# A nanobody against a DUF4188 domain protein, variant by variant

A phenylalanine on a β-strand marks this site on the DUF4188 domain-containing protein from Cytophagales. Nearby lie a largely hydrophobic helical surface and loops bearing tryptophan and arginine.

Target sequence: MNTAKRVSAIKDKEFVVFLIGMRVNKWWKFGSIMQVGSAMGRMIKELYSKPESGFLGAESWFGRTTIMVQYWESFEKLDAYAKDRNQEHYPAWIDYYKKIKNSGEAIGIWHETYIQKPGTYESVYGNMPSFGLGKFIGTQDSTADYQTAKQRIAK

Starting nanobody (VHH): EVQLVESGGGLVQPGGSLRLSCAASGRTFTTINMGWYRQAPGKGRELVAGIFTGIDKTGYADSVKGRFTISRDNAKNTLYLQMNSLRPEDTAVYYCAFNLKLTDGGISLFDVYWGQGTLVTVSS

In silico complex, binder last:
């Protein structure tokens, strides 16, 4: 049976998933939304221009709660960017957080960090364009023998 | 390569009306947010009106509520500002801003793009 449109991200990688975003709590204060969005956009453009940063790429969705999924080579590289003390470019997430704080409660912020090792993750992409984790670390064929998440993680 | 071109500014008497337009062109993009800013001589750039498409809402600065109306034409990628009951304090250079998502070579980027500005003068 041909399952050529079903792939998974390669299984032998260590990486970090960094989820970051904002929620528009008080939409009538939309000025802050543009400023916060602009800061994040410039940060992502900068990261793509610096291959040594450890940034692998990101996917973003915009709504009342915005989510950006960032993929990083390691936590050490993510942390180094977040705390860059050379300071010609104050770390974008600290500036982002200060702008959120200064908005009162108009804009909420959130982030989550997950450090992944081989054997701790799974994925499947059926009928998808190049997307997500697989887009940034590479893919491998996924077979019918790996129908459950438990099976894909064990692989 | 994205260009924003404002038009519709000019000289108008107090109580008059103007309609500003801002056309975005140059390459394919997804619009996230858009708005009109203004900058009076010696002052900073302030947000006048905006559209936040993620929550389908519009908003106005208190100084223009009830007098200005922001609108868009998605087919033409054009943003409008209808300004009624104009006052001398509305005199400023008006700028449009688009928060856009662009995809190039499989990589998606986003930023805020600004027009060059159009002067509005409200004077007797």
């Amino acid at each position: 049976m041909n399952t050529a449109k079903r792939v998974s991200a390669i299984k032998d990688k260590e990486f970090v998933v960094f989820l970051i975003g904002m929620r528009v709590n008080k939409w009538w204060k939309f000025g802050s939304i543009m400023q916060v969005g602009s800061a994040m956009g410039r940060m992502i453009k900068e990261l793509y221009s610096k291959p040594e940063s450890g940034f692998l790429g990101a996917e973003s969705w915009f709504g009342r709660t915005t989510i950006m999924v960032q993929y990083w080579e390691s936590f050490e590289k993510l942390d180094a960017y977040a705390k860059d003390r050379n300071q010609e470019h104050y770390p974008a997430w600290i500036d982002y957080y200060k702008k959120i704080k200064n908005s009162g409660e108009a804009i909420g912020i959130w982030h989550e960090t997950y450090i992944q090792k081989p054997g701790t993750y799974e994925s499947v992409y059926g009928n998808m364009p190049s997307f997500g984790l697989g887009k940034f670390i590479g893919t491998q064929d996924s077979t019918a023998d790996y129908q459950t998440a438990k099976q894909r993680i064990a692989k | 390569e994205v260009q924003l071109v404002e038009s519709g500014g000019g000289l108008v008497q107090p109580g008059g009306s103007l309609r500003l337009s801002c056309a975005a062109s140059g390459r394919t993009f997804t619009t996230i947010n858009m708005g009109w800013y203004r900058q009076a001589p010696g002052k900073g750039r302030e947000l006048v009106a905006g559209i936040f498409t993620g929550i389908d809402k519009t908003g106005y600065a208190d100084s223009v509520k009830g007098r200005f109306t922001i609108s868009r034409d998605n087919a033409k990628n054009t943003l409008y500002l209808q300004m009624n009951s104009l006052r001398p304090e509305d005199t400023a250079v008006y700028y449009c801003a688009f928060n856009l998502k662009l995809t190039d070579g499989g990589i998606s980027l986003f930023d805020v793009y600004w027009g060059q500005g159009t002067l509005v003068t409200v004077s007797s």

All structures were computed, and every effect on binding reflects a model's assessment of the interface, not a measurement. Numbering is sequential along each chain, with no antibody scheme applied.

Initially, the nanobody's CDR1 touched target Phe62 and Met34, its CDR2 met Trp27, Ile33 and Arg64, and its CDR3 reached from Met34 to Tyr48 and the strand. Replacements were always in the nanobody, and each variant was compared with the baseline, the best design up to that point.

## 1. I55V

Shortening this CDR2 residue left predicted binding unchanged. Valine preserved isoleucine's contacts with target Trp27 and Arg64 and added Val24, while nanobody Gly54 gained a backbone hydrogen bond to Arg64. Either branched hydrocarbon seemed adequate, and the baseline kept Ile55.

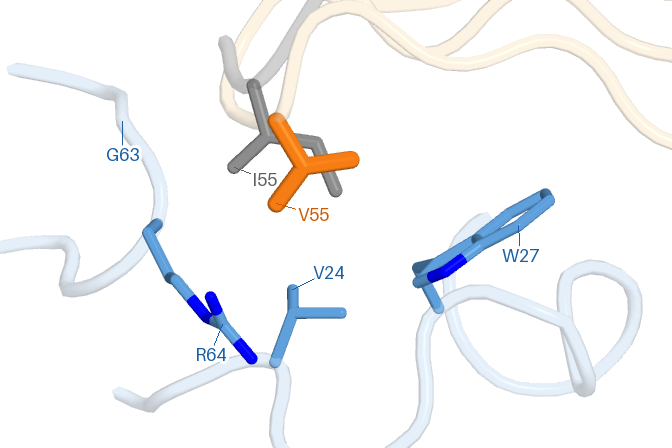
I55V beside target Val24, Trp27, Gly63 and Arg64, with the old side chain gray, the new one orange and target residues blue. In every panel, a dashed line is a polar contact in that particular model; some don't hold up in repeat predictions, and the text doesn't count them.

## 2. N33L and G59S

This pair, in CDR1 and CDR2, was predicted to be neutral. Leu33 extended the asparagine's contact with target Met34 to Phe30 and Ile33, and Ser59 hydrogen-bonded to the backbone of target Trp28. Nanobody Asn99 lost Met34, however, which may have offset the gains. Neither replacement was kept.

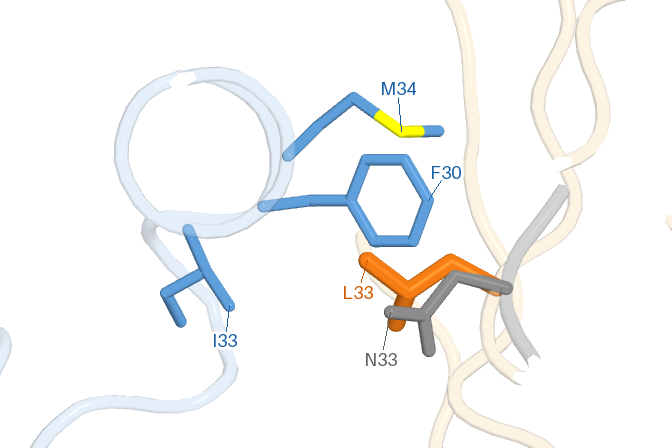
N33L with target Phe30, Ile33 and Met34.

## 3. K57R

Arginine at this CDR2 position made no difference to the modelled interaction. Like lysine, it lay against target Trp27, as long cationic side chains often do with aromatic rings. The Gly54 backbone bond to target Arg64 reappeared, again without benefit, and Lys57 stayed.

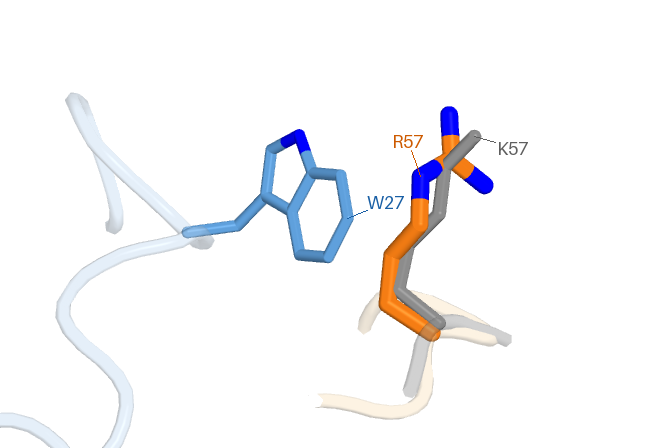
K57R next to target Trp27.

## 4. V112A

Trimming this CDR3 valine sharply reduced predicted binding. Val112 had rested against Ser38 on the target's helix; with alanine, the model could not place the nanobody reliably. Valine may have filled space there or supported the loop's shape, though so modest a contact hardly explained the size of the loss. It was retained.

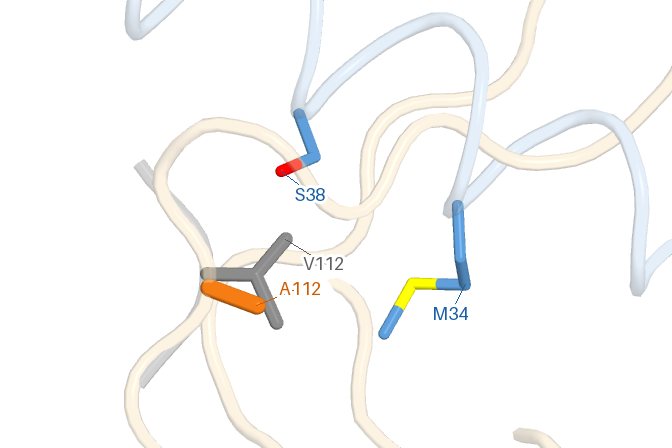
V112A near target Met34 and Ser38, with the variant superimposed on the earlier design's pose.

## 5. N99L and I107K

Together, these CDR3 replacements improved predicted binding. Leu99 kept the asparagine's contact with target Met34 and reached Gly37, where the absence of a side chain leaves room for a nonpolar group. Lys107 lay against target Tyr48 as isoleucine had, but offered a positive charge near the ring. Either could have helped, and both entered the baseline.

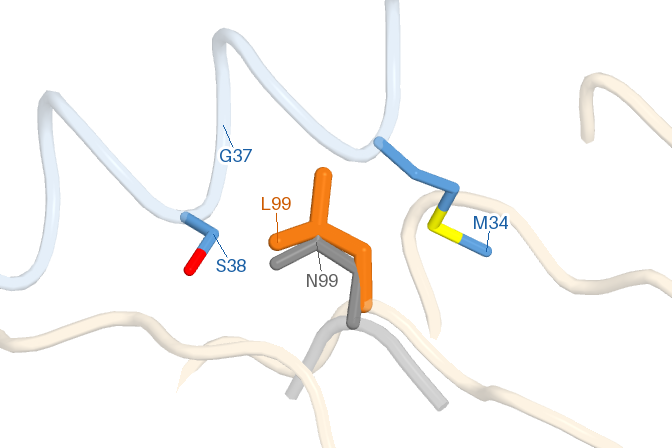
N99L with target Met34, Gly37 and Ser38.

## 6. T58D

The predicted effect of this CDR2 aspartate was negligible. Threonine had grazed target Trp27, and aspartate merely brushed Trp27 and Phe30. Elsewhere, nanobody Tyr37, Leu47 and Ile55 gained contacts with target Met34, Gly31 and Val24, respectively, while nanobody Asp111 lost its salt bridge to target Lys45. The baseline stood.

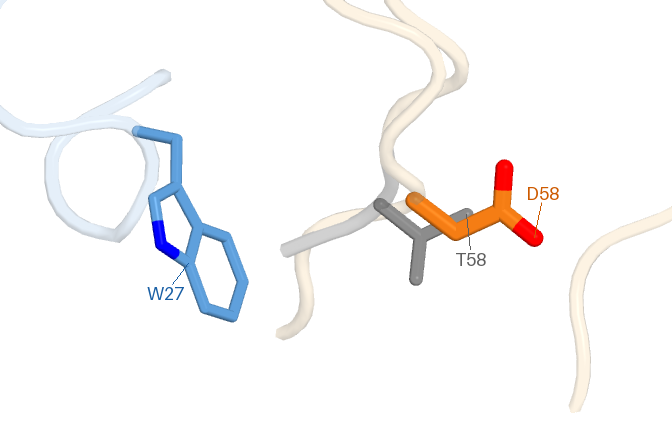
T58D near target Trp27.

## 7. L109V and F110K

The modelled interaction became far weaker with this CDR3 pair, and no dependable pose emerged. Leu109 had touched target Lys45 and Tyr48, while Phe110 had nestled among target Met40, Gly41, Phe62 and Met68. Burying a charge in that nonpolar pocket would probably be costly, although the shorter Val109 could also have contributed. Both were dropped.

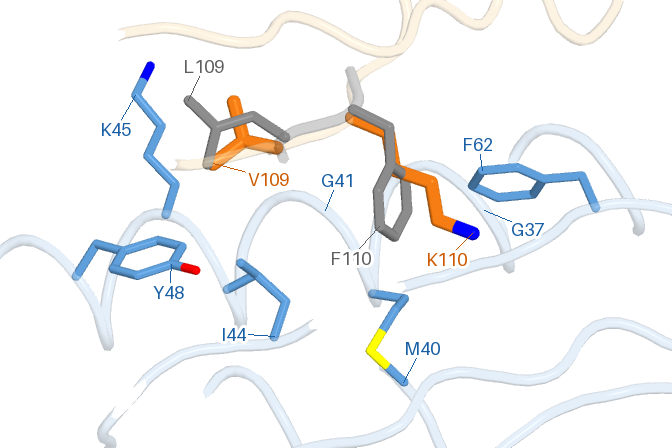
F110K and L109V with target Met40, Gly41, Lys45, Tyr48 and Phe62.

## 8. I32T

This CDR1 variant was inferior by the score and was discarded. Threonine still touched target Phe62, but a smaller, more polar side chain probably suited the ring less well than isoleucine. Nanobody Leu99 gained contact with Phe62, while nanobody Asn33 lost target Met34.

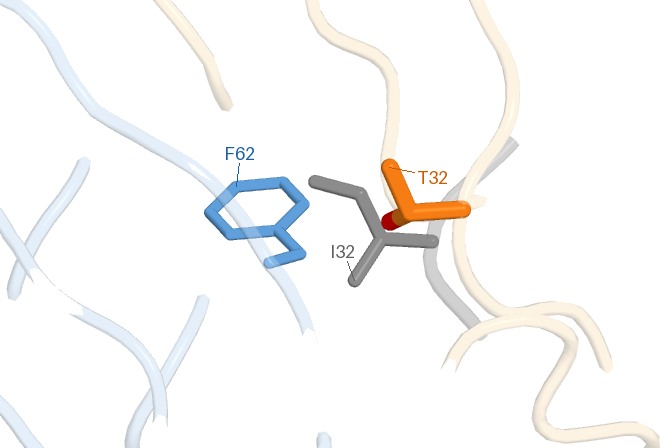
I32T against target Phe62.

## 9. T58I

With isoleucine at this CDR2 position, predicted binding held steady. Like threonine, it only skimmed target Trp27. Since neither charge nor added hydrophobicity had mattered, the position appeared peripheral, and Thr58 remained.

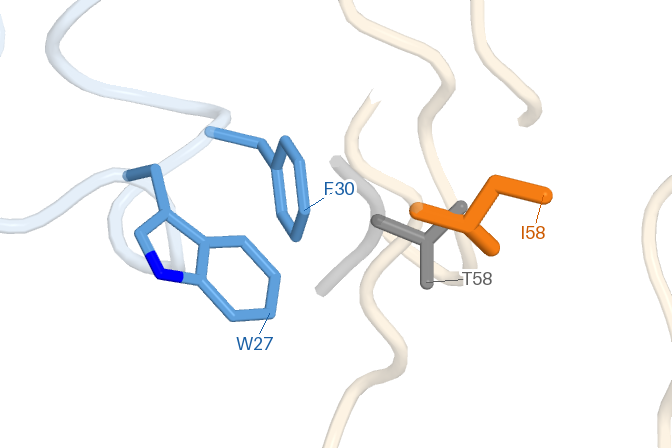
T58I near target Trp27 and Phe30.

## 10. L109M and F110Y

These CDR3 replacements were predicted to be neutral overall. Met109 kept target Tyr48 but lost Lys45. Tyr110 retained target Phe62 and Met68, gave up Met40 and Gly41, and hydrogen-bonded to Ser60. Nanobody Lys101 and Ser108 formed polar links to target Glu59, while nanobody Asp111 lost packing against Lys45. Polar gains may simply have balanced lost packing, and neither replacement was adopted.

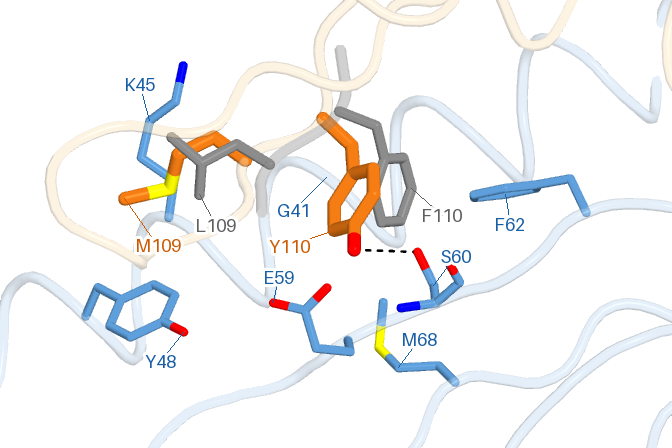
F110Y and L109M with target Lys45, Tyr48, Ser60, Phe62 and Met68.

## 11. I55T and S108P

The predicted effect of this combination was strongly negative. In CDR2, Thr55 had no consistent partner where isoleucine had met target Trp27 and Arg64. In CDR3, Pro108 grazed only target Ile44, whereas serine had also brushed Tyr48, Ala58 and Glu59. Nanobody Phe52 lost target Phe30 and Ile33, and Leu109 lost Tyr48, although Asn33 gained Ile33. Added polarity at 55, a constrained backbone at 108, or both may have shifted the pose. The pair was rejected.

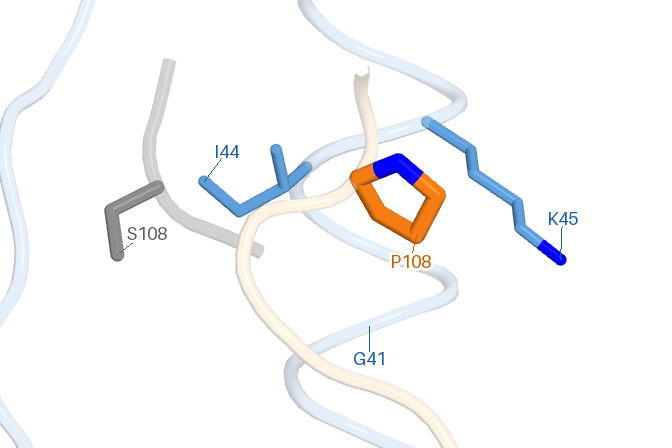
S108P near target Gly41, Ile44 and Lys45, with the old binder superimposed on the new pose.

## 12. F110I

Isoleucine at this CDR3 position was predicted to be beneficial and joined the baseline. It kept target Gly41 and Phe62 but gave up the phenylalanine's contacts with Met40 and Met68. Lost contacts could not explain a gain; perhaps a compact, branched hydrocarbon fitted between helix and strand more comfortably than a ring.

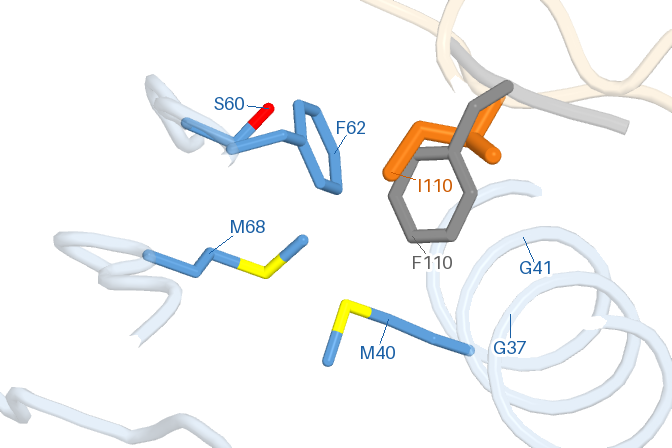
F110I among target Met40, Gly41, Phe62 and Met68.

## 13. T58V and K107I

Predicted binding fell with this pair, which was set aside. Val58 in CDR2 grazed target Trp27 as threonine had, and the restored Ile107 in CDR3 still met target Tyr48, so the contacts offered no explanation. Because other replacements at 58 had been neutral, losing Lys107 was the likelier cause, though it was not tested alone.

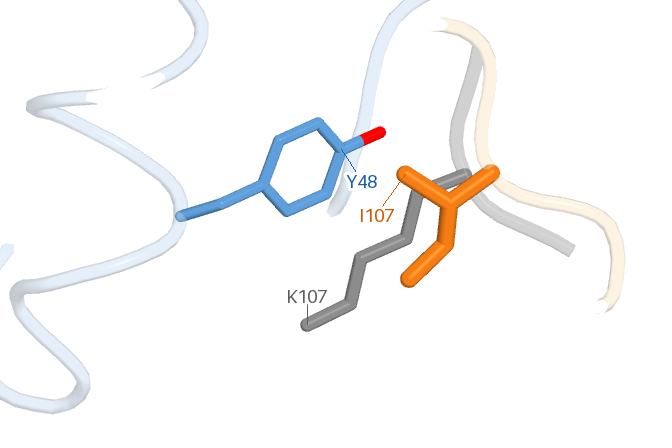
K107I against target Tyr48.

## 14. K101Y

The modelled interaction was neither stronger nor weaker with this CDR3 tyrosine. It preserved lysine's contact with target Phe62 and its hydrogen bond to the Ser60 backbone, while adding packing against Ser60. Both Tyr101 and nanobody Ser108 also hydrogen-bonded to target Glu59. Extra bonds along the strand again brought no advantage, so Lys101 stayed.

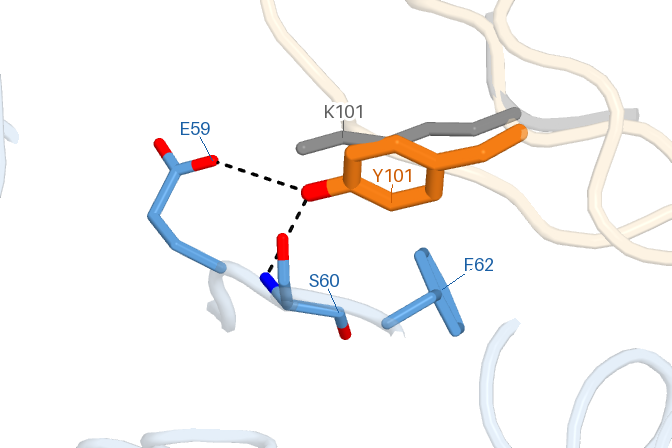
K101Y with target Glu59, Ser60 and Phe62.

## 15. F52S and K101L

This variant was level with the baseline by the score and did not displace it. In CDR2, Ser52 touched target Phe30 in place of the phenylalanine's Val24 and Ile33. In CDR3, Leu101 kept target Phe62 but lost the bond to Ser60, and nanobody Val112 slipped off target Ser38. None of the lost contacts appeared essential in this combination.

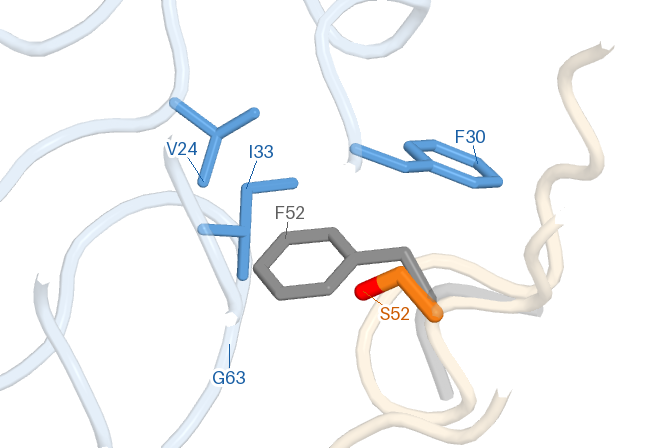
F52S with target Val24, Phe30, Ile33 and Gly63.

## 16. L99I and K101S

These CDR3 replacements were predicted to be highly deleterious and were not kept. Ile99 held target Met34 but no longer reached Gly37. Ser101 touched target Phe62 without bonding to Ser60, yet Leu101 had lacked that bond too. More plausible causes were serine's small size, isoleucine's branching close to the backbone, or both.

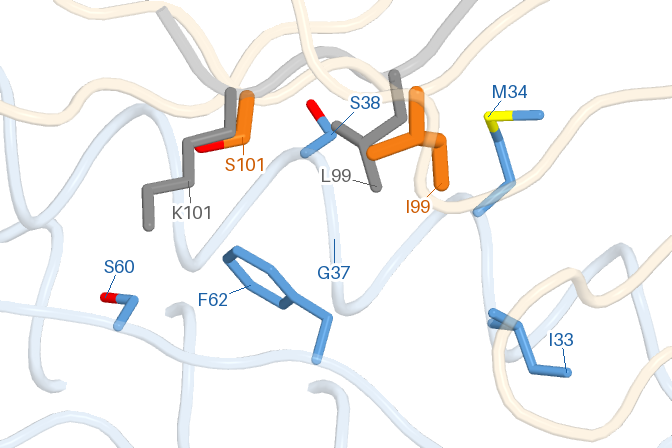
L99I and K101S with target Met34, Gly37, Ser60 and Phe62.

## 17. G54P and L102Y

The modelled interaction grew stronger with this pair, and both were carried forward. In CDR2, glycine had only skimmed target Gly63 and Arg64, whereas Pro54 settled against Phe62 and Gly63, possibly stiffening its loop as well. In CDR3, Tyr102 brushed target Lys45, where leucine had lacked a regular partner. Nanobody Asn33 also gained target Ile33. Proline made the more evident contacts, but the two effects were not separated.

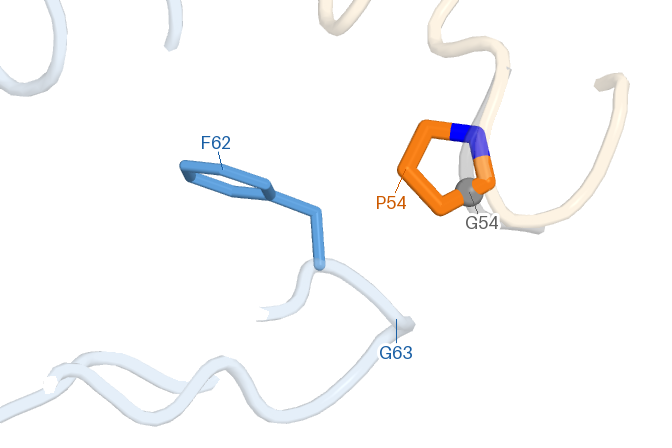
G54P against target Phe62 and Gly63.

## 18. G59S and D111F

Predicted binding was reduced by this pair, so the baseline stood. In CDR2, Ser59 met target Trp28 and Phe30, where glycine had just grazed Phe30, and nanobody Asn33 and Phe52 gained Phe30 and Trp27, respectively. In CDR3, Phe111 touched target Lys45 but could not form aspartate's salt bridge. Since G59S had been tolerated in variant 2, D111F was the likelier cause. However, the bridge had vanished harmlessly in variant 6, so the bulky ring itself may have mattered.

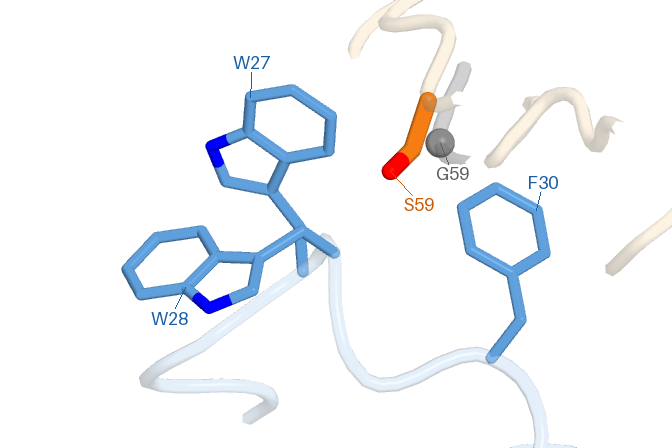
G59S near target Trp27, Trp28 and Phe30.

## What this target wants from a binder

Variant 17 was the best design, carrying G54P, N99L, L102Y, I107K and F110I. It was far superior to the start by the score, and its interface was predicted with confidence.

Final nanobody: EVQLVESGGGLVQPGGSLRLSCAASGRTFTTINMGWYRQAPGKGRELVAGIFTPIDKTGYADSVKGRFTISRDNAKNTLYLQMNSLRPEDTAVYYCAFLLKYTDGGKSLIDVYWGQGTLVTVSS

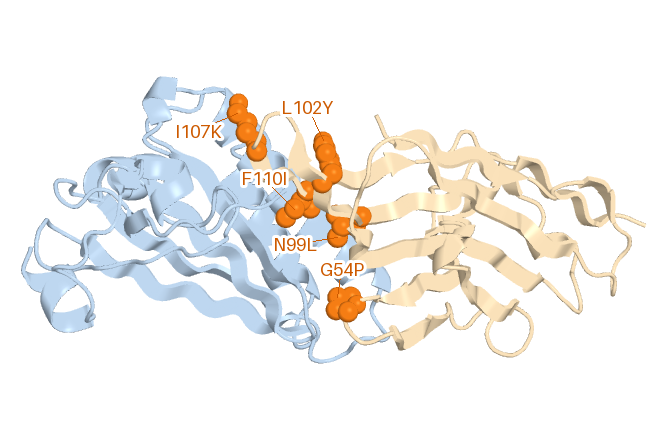
The whole final complex, with the target pale blue, the binder pale orange and side chains that differ from the start shown as orange spheres.

The predictions favored nonpolar packing around target Phe62, supplied by nanobody Ile32, Pro54 and Ile110, with a sizeable residue such as lysine, tyrosine or leucine at 101. Along the target's helix, the favored designs placed Leu99 against Met34 and Gly37, Val112 against Met34 and Ser38, Asp111 opposite Lys45, and Lys107 and Leu109 against Tyr48. Target Trp27 accepted isoleucine or valine at nanobody position 55 and lysine or arginine at 57, while 58 was permissive. Support for Pro54, Leu99, Tyr102, Lys107 and Asp111 came only from paired replacements.

The predictions argued against alanine at nanobody position 112 and threonine at 32. They also disfavored, as parts of pairs, lysine at 110, valine at 109, threonine at 55, proline at 108, isoleucine at 99, serine at 101 and phenylalanine at 111. Added hydrogen bonds repeatedly brought no predicted gain, whereas every improved variant introduced a well-fitting nonpolar side chain against the target's helix or Phe62.